Engineer: What is the target, and where does the binder sit?

Analyst: It is a DUF3467 domain-containing protein from Bacteroidota, possibly just one domain of it. The site is an exposed strand and the side chains around it. Every outcome and structure here reflects how a prediction model sees the interface, and none comes from the lab.

Engineer: The target sequence is MSKSKNQNSKINIEIDENTAHGTYSNLAIINHSVSEFVIDFISIMPGQKKNQVKSRIIITPQHAKKLSNALDANIRKFEESFGSIKNYDNPKYNLNFGPTGKA

The starting design, an 85-residue minibinder, is SLPLVGSGPSPFRTPDGEERTQLVVADPSVPPEVVADVLAEYLESTFGLEDGEDFEVYLVEREDENGEPALFLDVDFANEDDLRQ

In silico complex, binder last:
């Protein structure tokens, strides 16, 4: 017999082995038009001249906005647990971007 | 050296007339000069733009939102003024 409930018990998310390995990325180019956002994930390898887009994600502007908010919330949770993420390996300036910019 | 913050959103028009806006972000381990070169190559290969004719990419020192010195990656598109609608 087919599904009796479609929301709770019949929806599965599967991931194949190639996707489950993941892709390293250290650079992203994000561009949009009125109808779509494109996120191109790139991996820069030391000593290599070949730079390829490893993954291209195309989403609607509405989804991009939701994804951005979700990522931000997840980062805030990370920082609550582990401390602020630093842009430099140099905490000598400030602990959390406190009073800065003035000598 | 100075940290690369990334680029601000830069509007441009593709050769077939579509308006787009692009932005780049990179891990701090990627040298800023490499980010600039990759962006230029990306614009050429993905959108058919010509470096030096349709756009130029610059690394520019500015203050970030907290007043700290940082590197920014600016892109000047030749048709940028036409896109200010």
């Amino acid at each position: 017999m087919s599904k009796s409930k479609n929301q709770n018990s019949k929806i599965n998310i599967e991931i194949d082995e190639n996707t489950a390995h993941g892709t390293y990325s250290n650079l992203a180019i994000i561009n949009h038009s009125v109808s779509e956002f494109v996120i191109d994930f790139i991996s820069i390898m030391p000593g290599q001249k070949k730079n390829q887009v490893k993954s291209r994600i195309i989403i609607t502007p509405q989804h991009a906005k939701k994804l951005s908010n979700a990522l931000d919330a997840n980062i805030r949770k990370f920082e609550e647990s582990f401390g602020s993420i630093k842009n430099y390996d140099n905490p000598k300036y400030n602990l959390n971007f406190g009073p800065t910019g003035k000598a | 050296s100075l940290p690369l913050v990334g680029s601000g959103p830069s509007p441009f028009r593709t050769p077939d007339g579509e308006e787009r806006t692009q932005l780049v972000v990179a891990d701090p381990s990627v040298p800023p000069e490499v980010v600039a070169d990759v962006l230029a190559e990306y614009l050429e290969s993905t959108f058919g733009l010509e470096d030096g004719e349709d756009f130029e990419v610059y690394l520019v020192e500015r203050e970030d939102e907290n007043g700290e010195p940082a590197l920014f990656l600016d892109v000047d598109f030749a048709n940028e003024d036409d896109l200010r609608q």

How do they meet?

Analyst: The binder's second strand pairs with the target's strand through backbone hydrogen bonds to Asn26, Ala28, Ile30 and His32. Its first helix lies over target Leu27, Ile29 and their neighbours. This design is the current lead, and each variant builds on the lead and is compared with it.

Engineer: Binder Pro3, in a loop, rests against target Tyr88. What does Pro3 to Glu do?

Analyst: Predicted affinity is far lower, and the binder has no reliable placement. A flexible, charged side chain may suit that aromatic ring poorly, though this is only an inference.

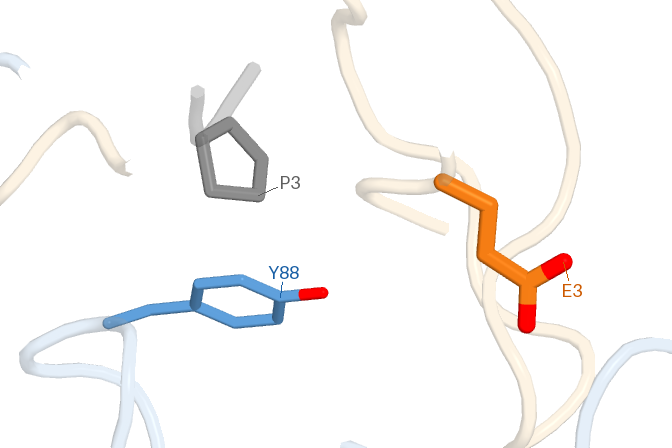
Pro3 to Glu near target Tyr88, overlaid on the lead's pose, with the old side chain gray, the new one orange and target residues blue. Here and below, any dashes link polar atoms that lie close in one sampled model; the description keeps to bonds found in a majority of the models.

Engineer: What about Asp27 to Gly with Tyr42 to Lys? The binder's loop Asp27 touches target Asn26 and shares a backbone hydrogen bond with it. Its helical Tyr42 lies against target Ile29, Asp40 and Val53, and hydrogen-bonds to Asn31 and Asp40.

Analyst: Computed binding goes down sharply. Gly27 keeps only the backbone bond. Lys42 still touches target Ile29 and forms a salt bridge with Asp40, but loses Asn31 and Val53. The binder shifts and its strand loses packing. Either mutation could be responsible.

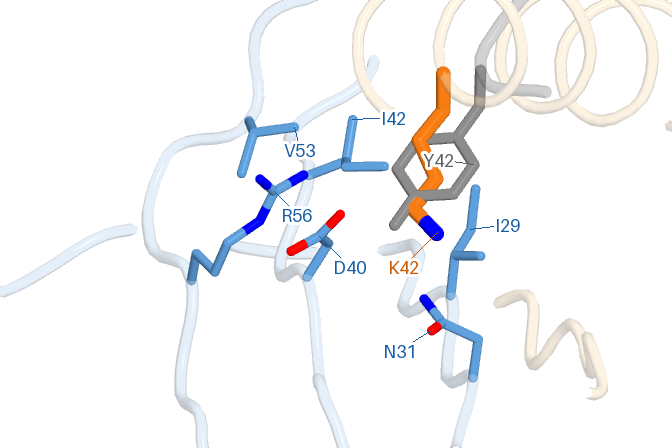
Tyr42 to Lys among target Ile29, Asn31, Asp40 and Val53.

Engineer: And Tyr42 to Phe alone, at that same position?

Analyst: Predicted binding is weaker. Phe42 touches only target Ile29, and the pose moves. Without the hydroxyl, the hydrogen bonds to target Asn31 and Asp40 vanish, so this spot probably wants a ring with a polar tip.

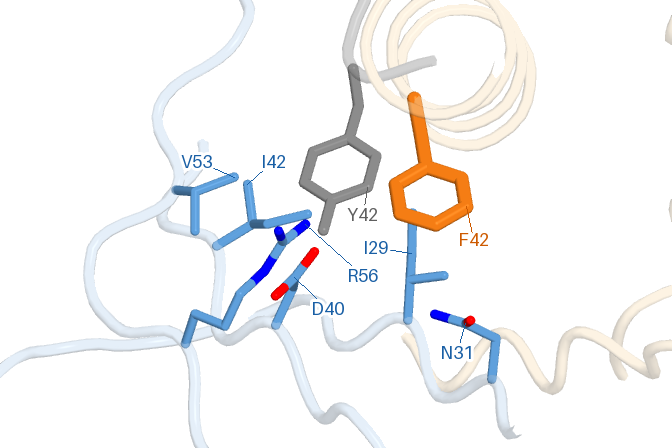
Tyr42 to Phe among target Ile29, Asn31, Asp40 and Val53.

Engineer: Binder Asn66 sits in a loop with no consistent target contact. How does Asn66 to Leu fare?

Analyst: It is expected to reduce affinity greatly. Leu66 makes no consistent contact either, yet the binder moves, its Arg20 loses a hydrogen bond to target Asn31, and its Val24 leaves target Leu27 and Ile29. The cause seems indirect, perhaps a changed loop shape.

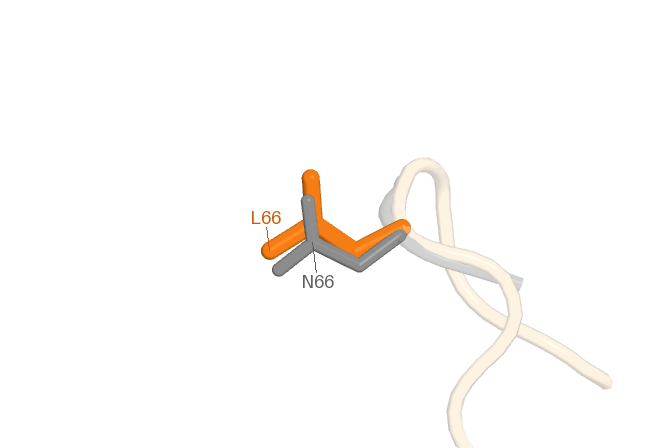
Asn66 to Leu, with no target residue close enough to draw.

Engineer: Binder Pro28, in a loop, grazes target Asn87, and helical Leu39 lies against target Ile29. What comes of Pro28 to Ile with Leu39 to Tyr?

Analyst: Predicted affinity is lower. Ile28 reaches target Tyr88, Tyr39 stays on Ile29, and binder Glu18 gains a hydrogen bond to target Ser33. Binder Val24 loses target Leu27, however, which may outweigh those gains. The two mutations can't be separated.

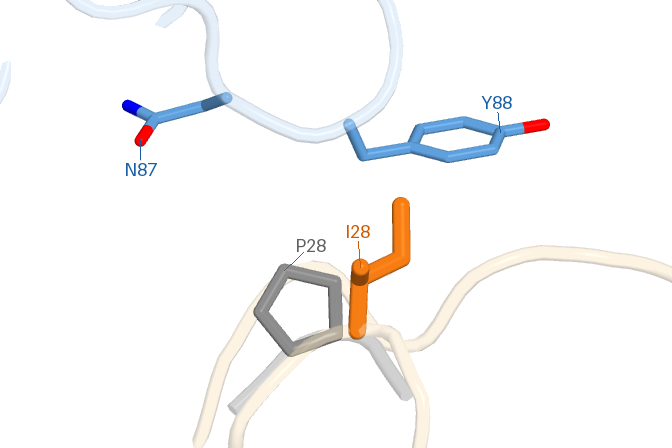
Pro28 to Ile beside target Asn87 and Tyr88.

Engineer: Back to binder Asp27, which bonds to and touches target Asn26. What about Asp27 to Ala?

Analyst: Computed binding goes down steeply. Ala27 still touches target Asn26, but the backbone bond is gone and the pose shifts, taking binder Val24 and Ala26 off target Leu27. Aspartate may shape the loop where the strand pairing ends.

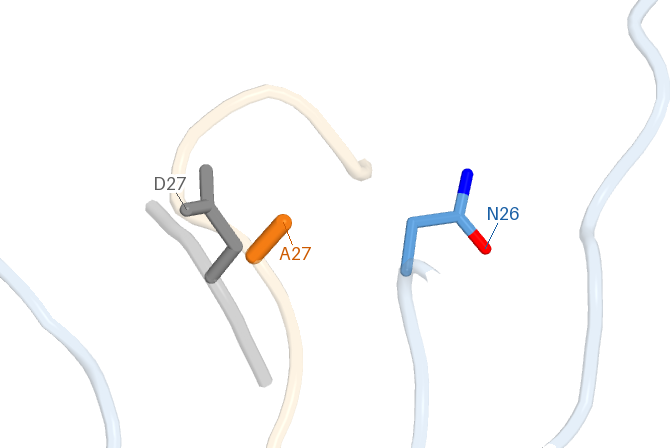
Asp27 to Ala beside target Asn26.

Engineer: Val24, on the binder's pairing strand, nestles against target Leu27 and Ile29. How does Val24 to Phe compare?

Analyst: It is expected to reduce affinity. Phe24 keeps only target Ile29, and binder Ala26 and Val35 also lose target Leu27. The ring is probably too bulky for this snug hydrophobic cluster.

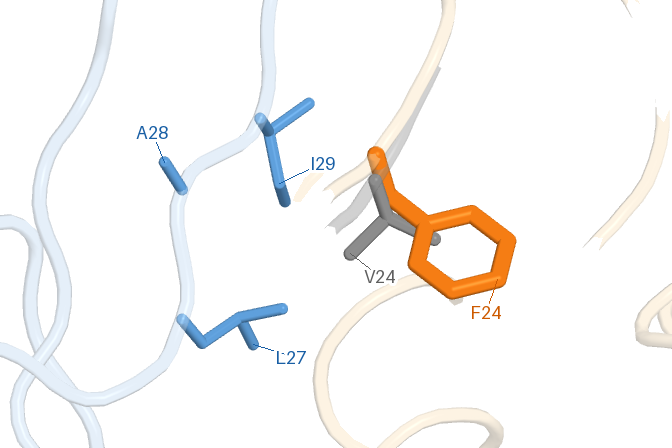
Val24 to Phe beside target Leu27, Ala28 and Ile29.

Engineer: And Asp27 to Pro, again opposite target Asn26?

Analyst: Predicted binding is much weaker, and no trustworthy pose emerges. Proline lacks a backbone NH and restricts the chain, which could disrupt the pairing. Glycine and alanine also appear in poor variants, suggesting that aspartate itself matters.

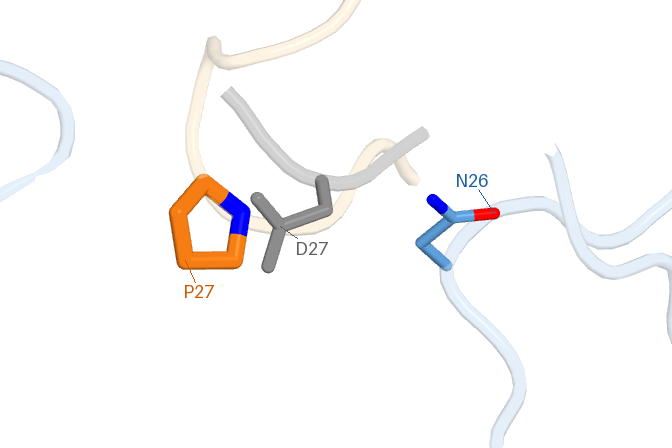
Asp27 to Pro near target Asn26, overlaid on the lead's pose.

Engineer: Glu68, on the binder's fourth strand, has no lasting target contact. What does Glu68 to Ser do?

Analyst: Computed binding goes down. Ser68 just brushes target Lys92, while binder Arg20 loses its hydrogen bond to target Asn31 and its salt bridge with Glu36. Binder Val24 also leaves target Ile29. The local contacts don't explain those losses.

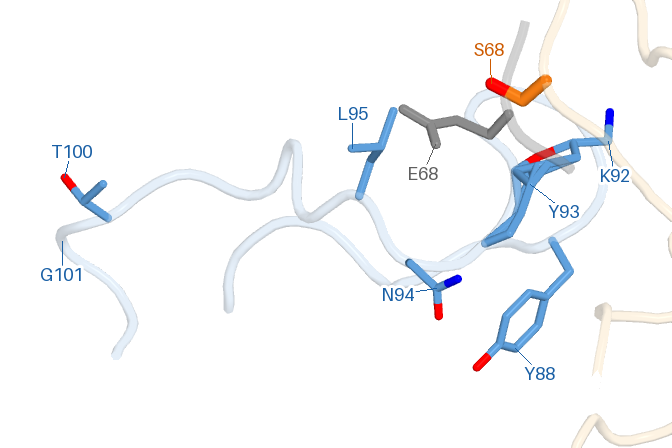
Glu68 to Ser near target Tyr88, Lys92 and Tyr93.

Engineer: Gln22, on the binder's pairing strand, leans on target Asn31. What about Gln22 to Ile?

Analyst: Predicted affinity is higher, and this variant becomes the current lead. Ile22 keeps target Asn31 and adds Ile29. Isoleucine favors strands and probably extends the hydrophobic cluster. The gain comes even though binder Glu18 now sits near the like charge of target Glu36.

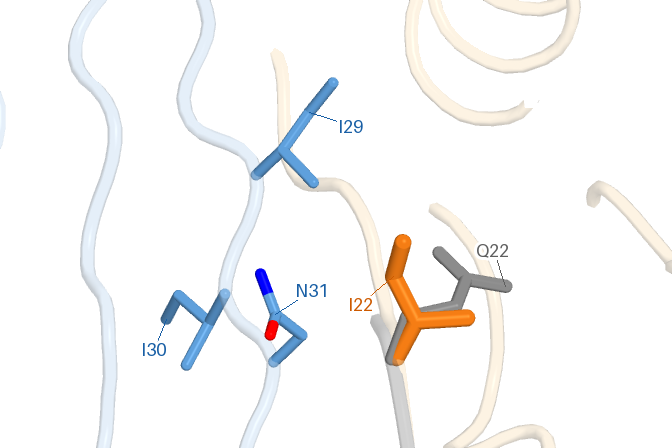
Gln22 to Ile beside target Ile29, Ile30 and Asn31.

Engineer: On that strand, binder Arg20 hydrogen-bonds to target Asn31, touches His32 and Ser33, and forms a salt bridge with Glu36. Binder Ala26 touches target Leu27. What follows from Arg20 to Glu with Ala26 to Leu?

Analyst: The pair is expected to reduce affinity drastically, and the pose becomes uncertain. Glu20 could repel target Glu36, and Leu26 could crowd target Leu27, but their effects can't be told apart.

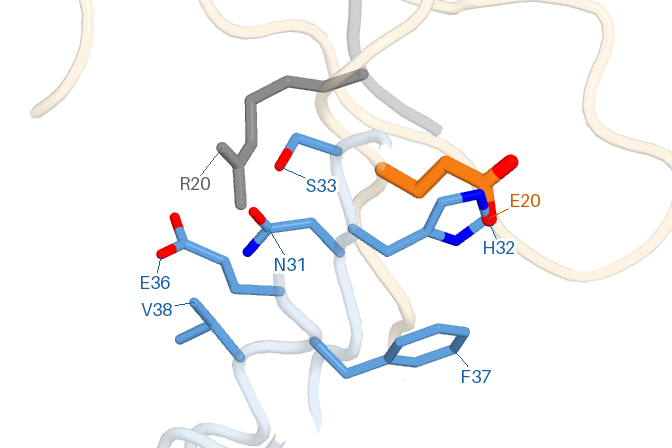
Arg20 to Glu near target Asn31, His32, Ser33 and Glu36, overlaid on the lead's pose.

Engineer: Binder Pro28 only grazes target Asn87, and Asp74, on the fourth strand, has no regular contact. How about Pro28 to Asp with Asp74 to Glu?

Analyst: Predicted affinity is about the same, so the current lead stays. Neither new residue holds a target contact, which suggests little is at stake in these swaps.

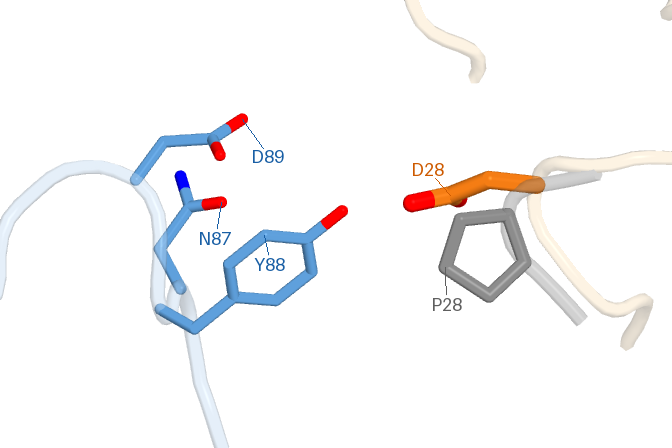
Pro28 to Asp near target Asn87, Tyr88 and Asp89.

Engineer: Thr21, on the binder's pairing strand, touches target His32 and shares a backbone hydrogen bond with it. And Thr21 to Val?

Analyst: Computed binding hardly moves, and the mutation isn't kept. Val21 preserves both interactions. The two side chains have similar shapes, so the hydroxyl seems dispensable.

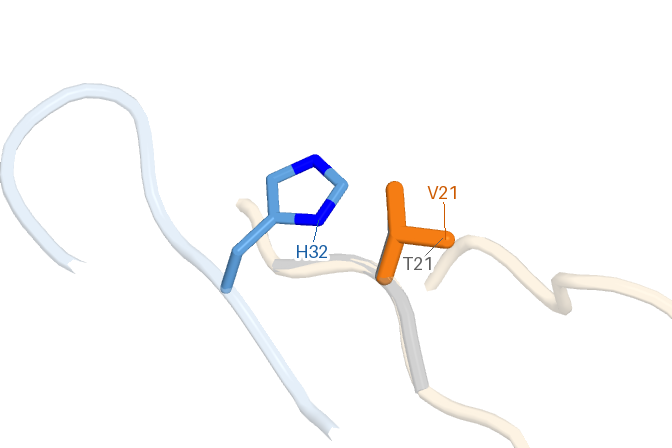
Thr21 to Val beside target His32.

Engineer: Binder Glu19, early in that strand, skims target His32 and Ser33, while Leu39 rests on target Ile29. What about Glu19 to Gln with Leu39 to Met?

Analyst: Predicted binding is essentially unchanged, and neither is kept. Gln19 skims the same residues, Met39 touches target Ile29 only lightly, and binder Glu18 no longer sits near target Glu36. Small gains and losses may cancel.

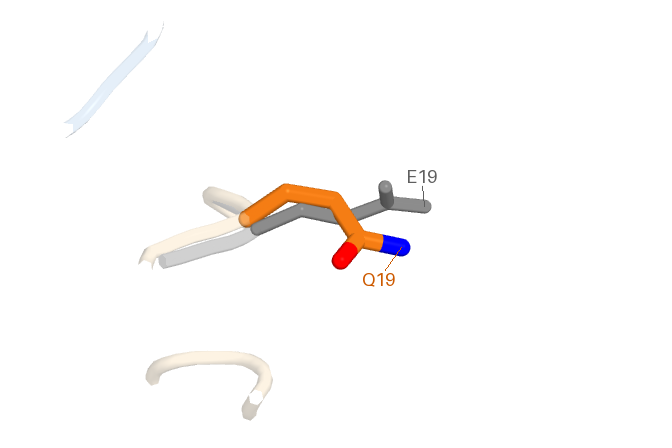
Glu19 to Gln, with no target residue close enough to draw.

Engineer: Binder Gly8 is in a loop with no stable target contact. Strand residue Leu23 touches target Ile30 and bonds to its backbone. How do Gly8 to Pro and Leu23 to Asn fare together?

Analyst: They are expected to enhance affinity, and both join Ile22 in the current lead. Pro8 makes no stable contact, and Asn23 keeps the backbone bond but gives up the packing. The contacts don't explain the gain. Proline might stiffen the loop, but neither mutation can be credited alone.

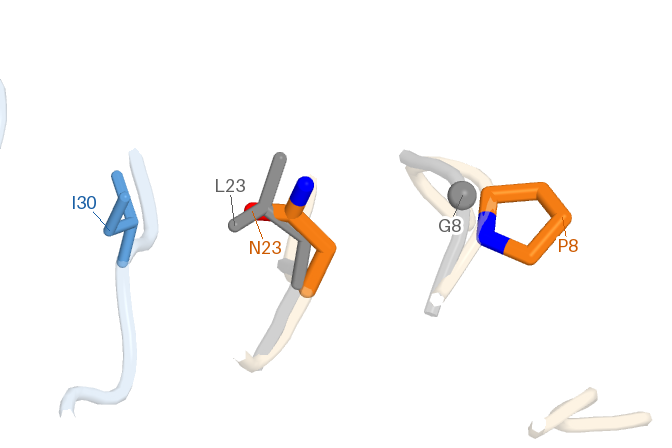
Leu23 to Asn and Gly8 to Pro, with target Ile30.

Engineer: What does Arg20 to Ser do, given that arginine's contacts with target Asn31, His32, Ser33 and Glu36?

Analyst: Predicted binding is weaker. Ser20 hydrogen-bonds to the backbone of target His32, but the salt bridge and the bond to Asn31 disappear. As with the earlier glutamate, this suggests the position needs arginine's reach and positive charge.

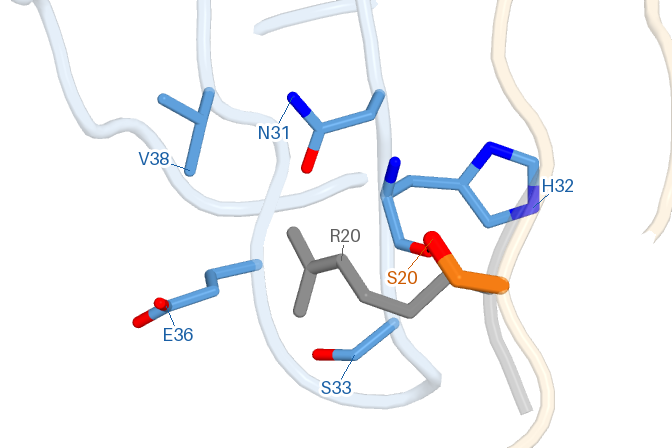
Arg20 to Ser near target Asn31, His32, Ser33 and Glu36.

Engineer: Binder Glu19 only skims target His32 and Ser33. What about Glu19 to Pro?

Analyst: Predicted affinity is far lower. The binder shifts, with Pro19 meeting target Pro99, Ile22 meeting Phe97 and Ala26 meeting Tyr93, while binder Arg20 loses target His32. Since glutamine seems tolerated here, proline probably distorts the strand's backbone.

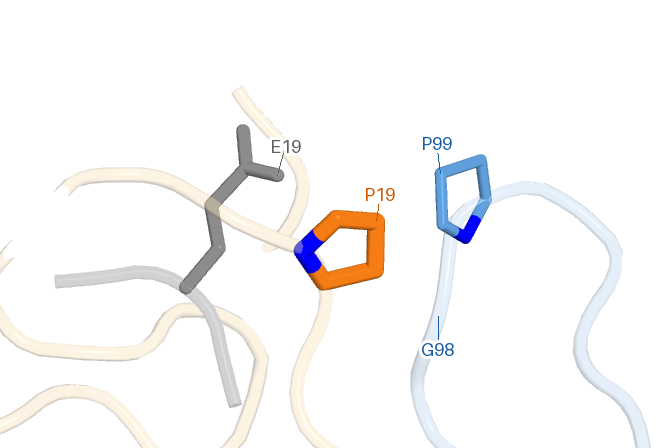
Glu19 to Pro near target Gly98 and Pro99.

Engineer: Binder Val25, in the pairing strand, touches target Ala28 and bonds to its backbone. Loop residue Val30 touches target Asn26 and Ile44. What of Val25 to Ala with Val30 to Ile?

Analyst: Computed binding stays about level, so the current lead stands. Ala25 keeps only the backbone bond, while Ile30 adds target Leu27 to valine's contacts. The lost and added packing may offset each other.

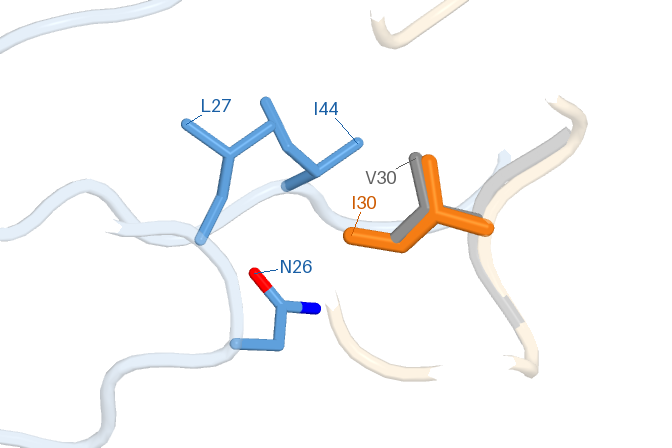
Val30 to Ile beside target Asn26, Leu27 and Ile44.

Engineer: Which design comes out best overall?

Analyst: The one carrying Gly8 to Pro, Gln22 to Ile and Leu23 to Asn. Its predicted binding is much stronger than the starting design's, and its modelled interface is confident. The sequence is SLPLVGSPPSPFRTPDGEERTINVVADPSVPPEVVADVLAEYLESTFGLEDGEDFEVYLVEREDENGEPALFLDVDFANEDDLRQ

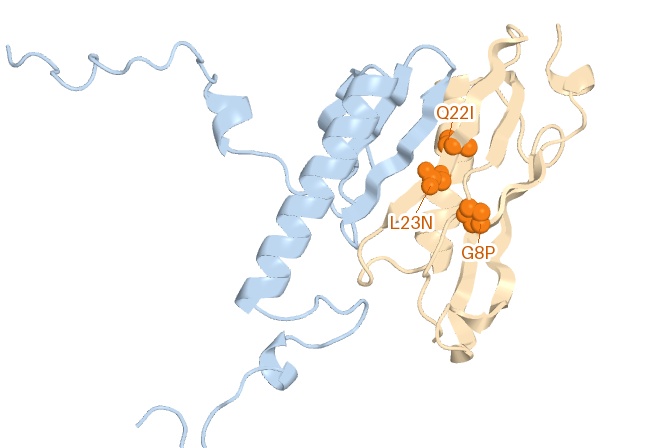
The final complex, with the target pale blue, the binder pale orange and the changed side chains as orange spheres.

Engineer: So what does this target want from a binder?

Analyst: The predictions favor a strand paired with the target's backbone from Asn26 to His32. Compact hydrophobic side chains, binder Ile22, Val24 and Ala26, cover target Leu27 and Ile29, backed by helical Val35, Val38 and Leu39. Around them, the predictions favor arginine at binder position 20 for target Glu36 and Asn31, tyrosine at 42 for target Asn31 and Asp40, and aspartate at 27 beside target Asn26. Binder positions 21, 23 and 25 appear more forgiving while their backbone bonds hold.

They disfavor a bulky ring at binder position 24, proline at 19 or 27, and removing the charge at 20 or the hydroxyl at 42. They also favor keeping binder Pro3, Asn66 and Glu68, since even residues with little or no target contact can affect the modelled fit.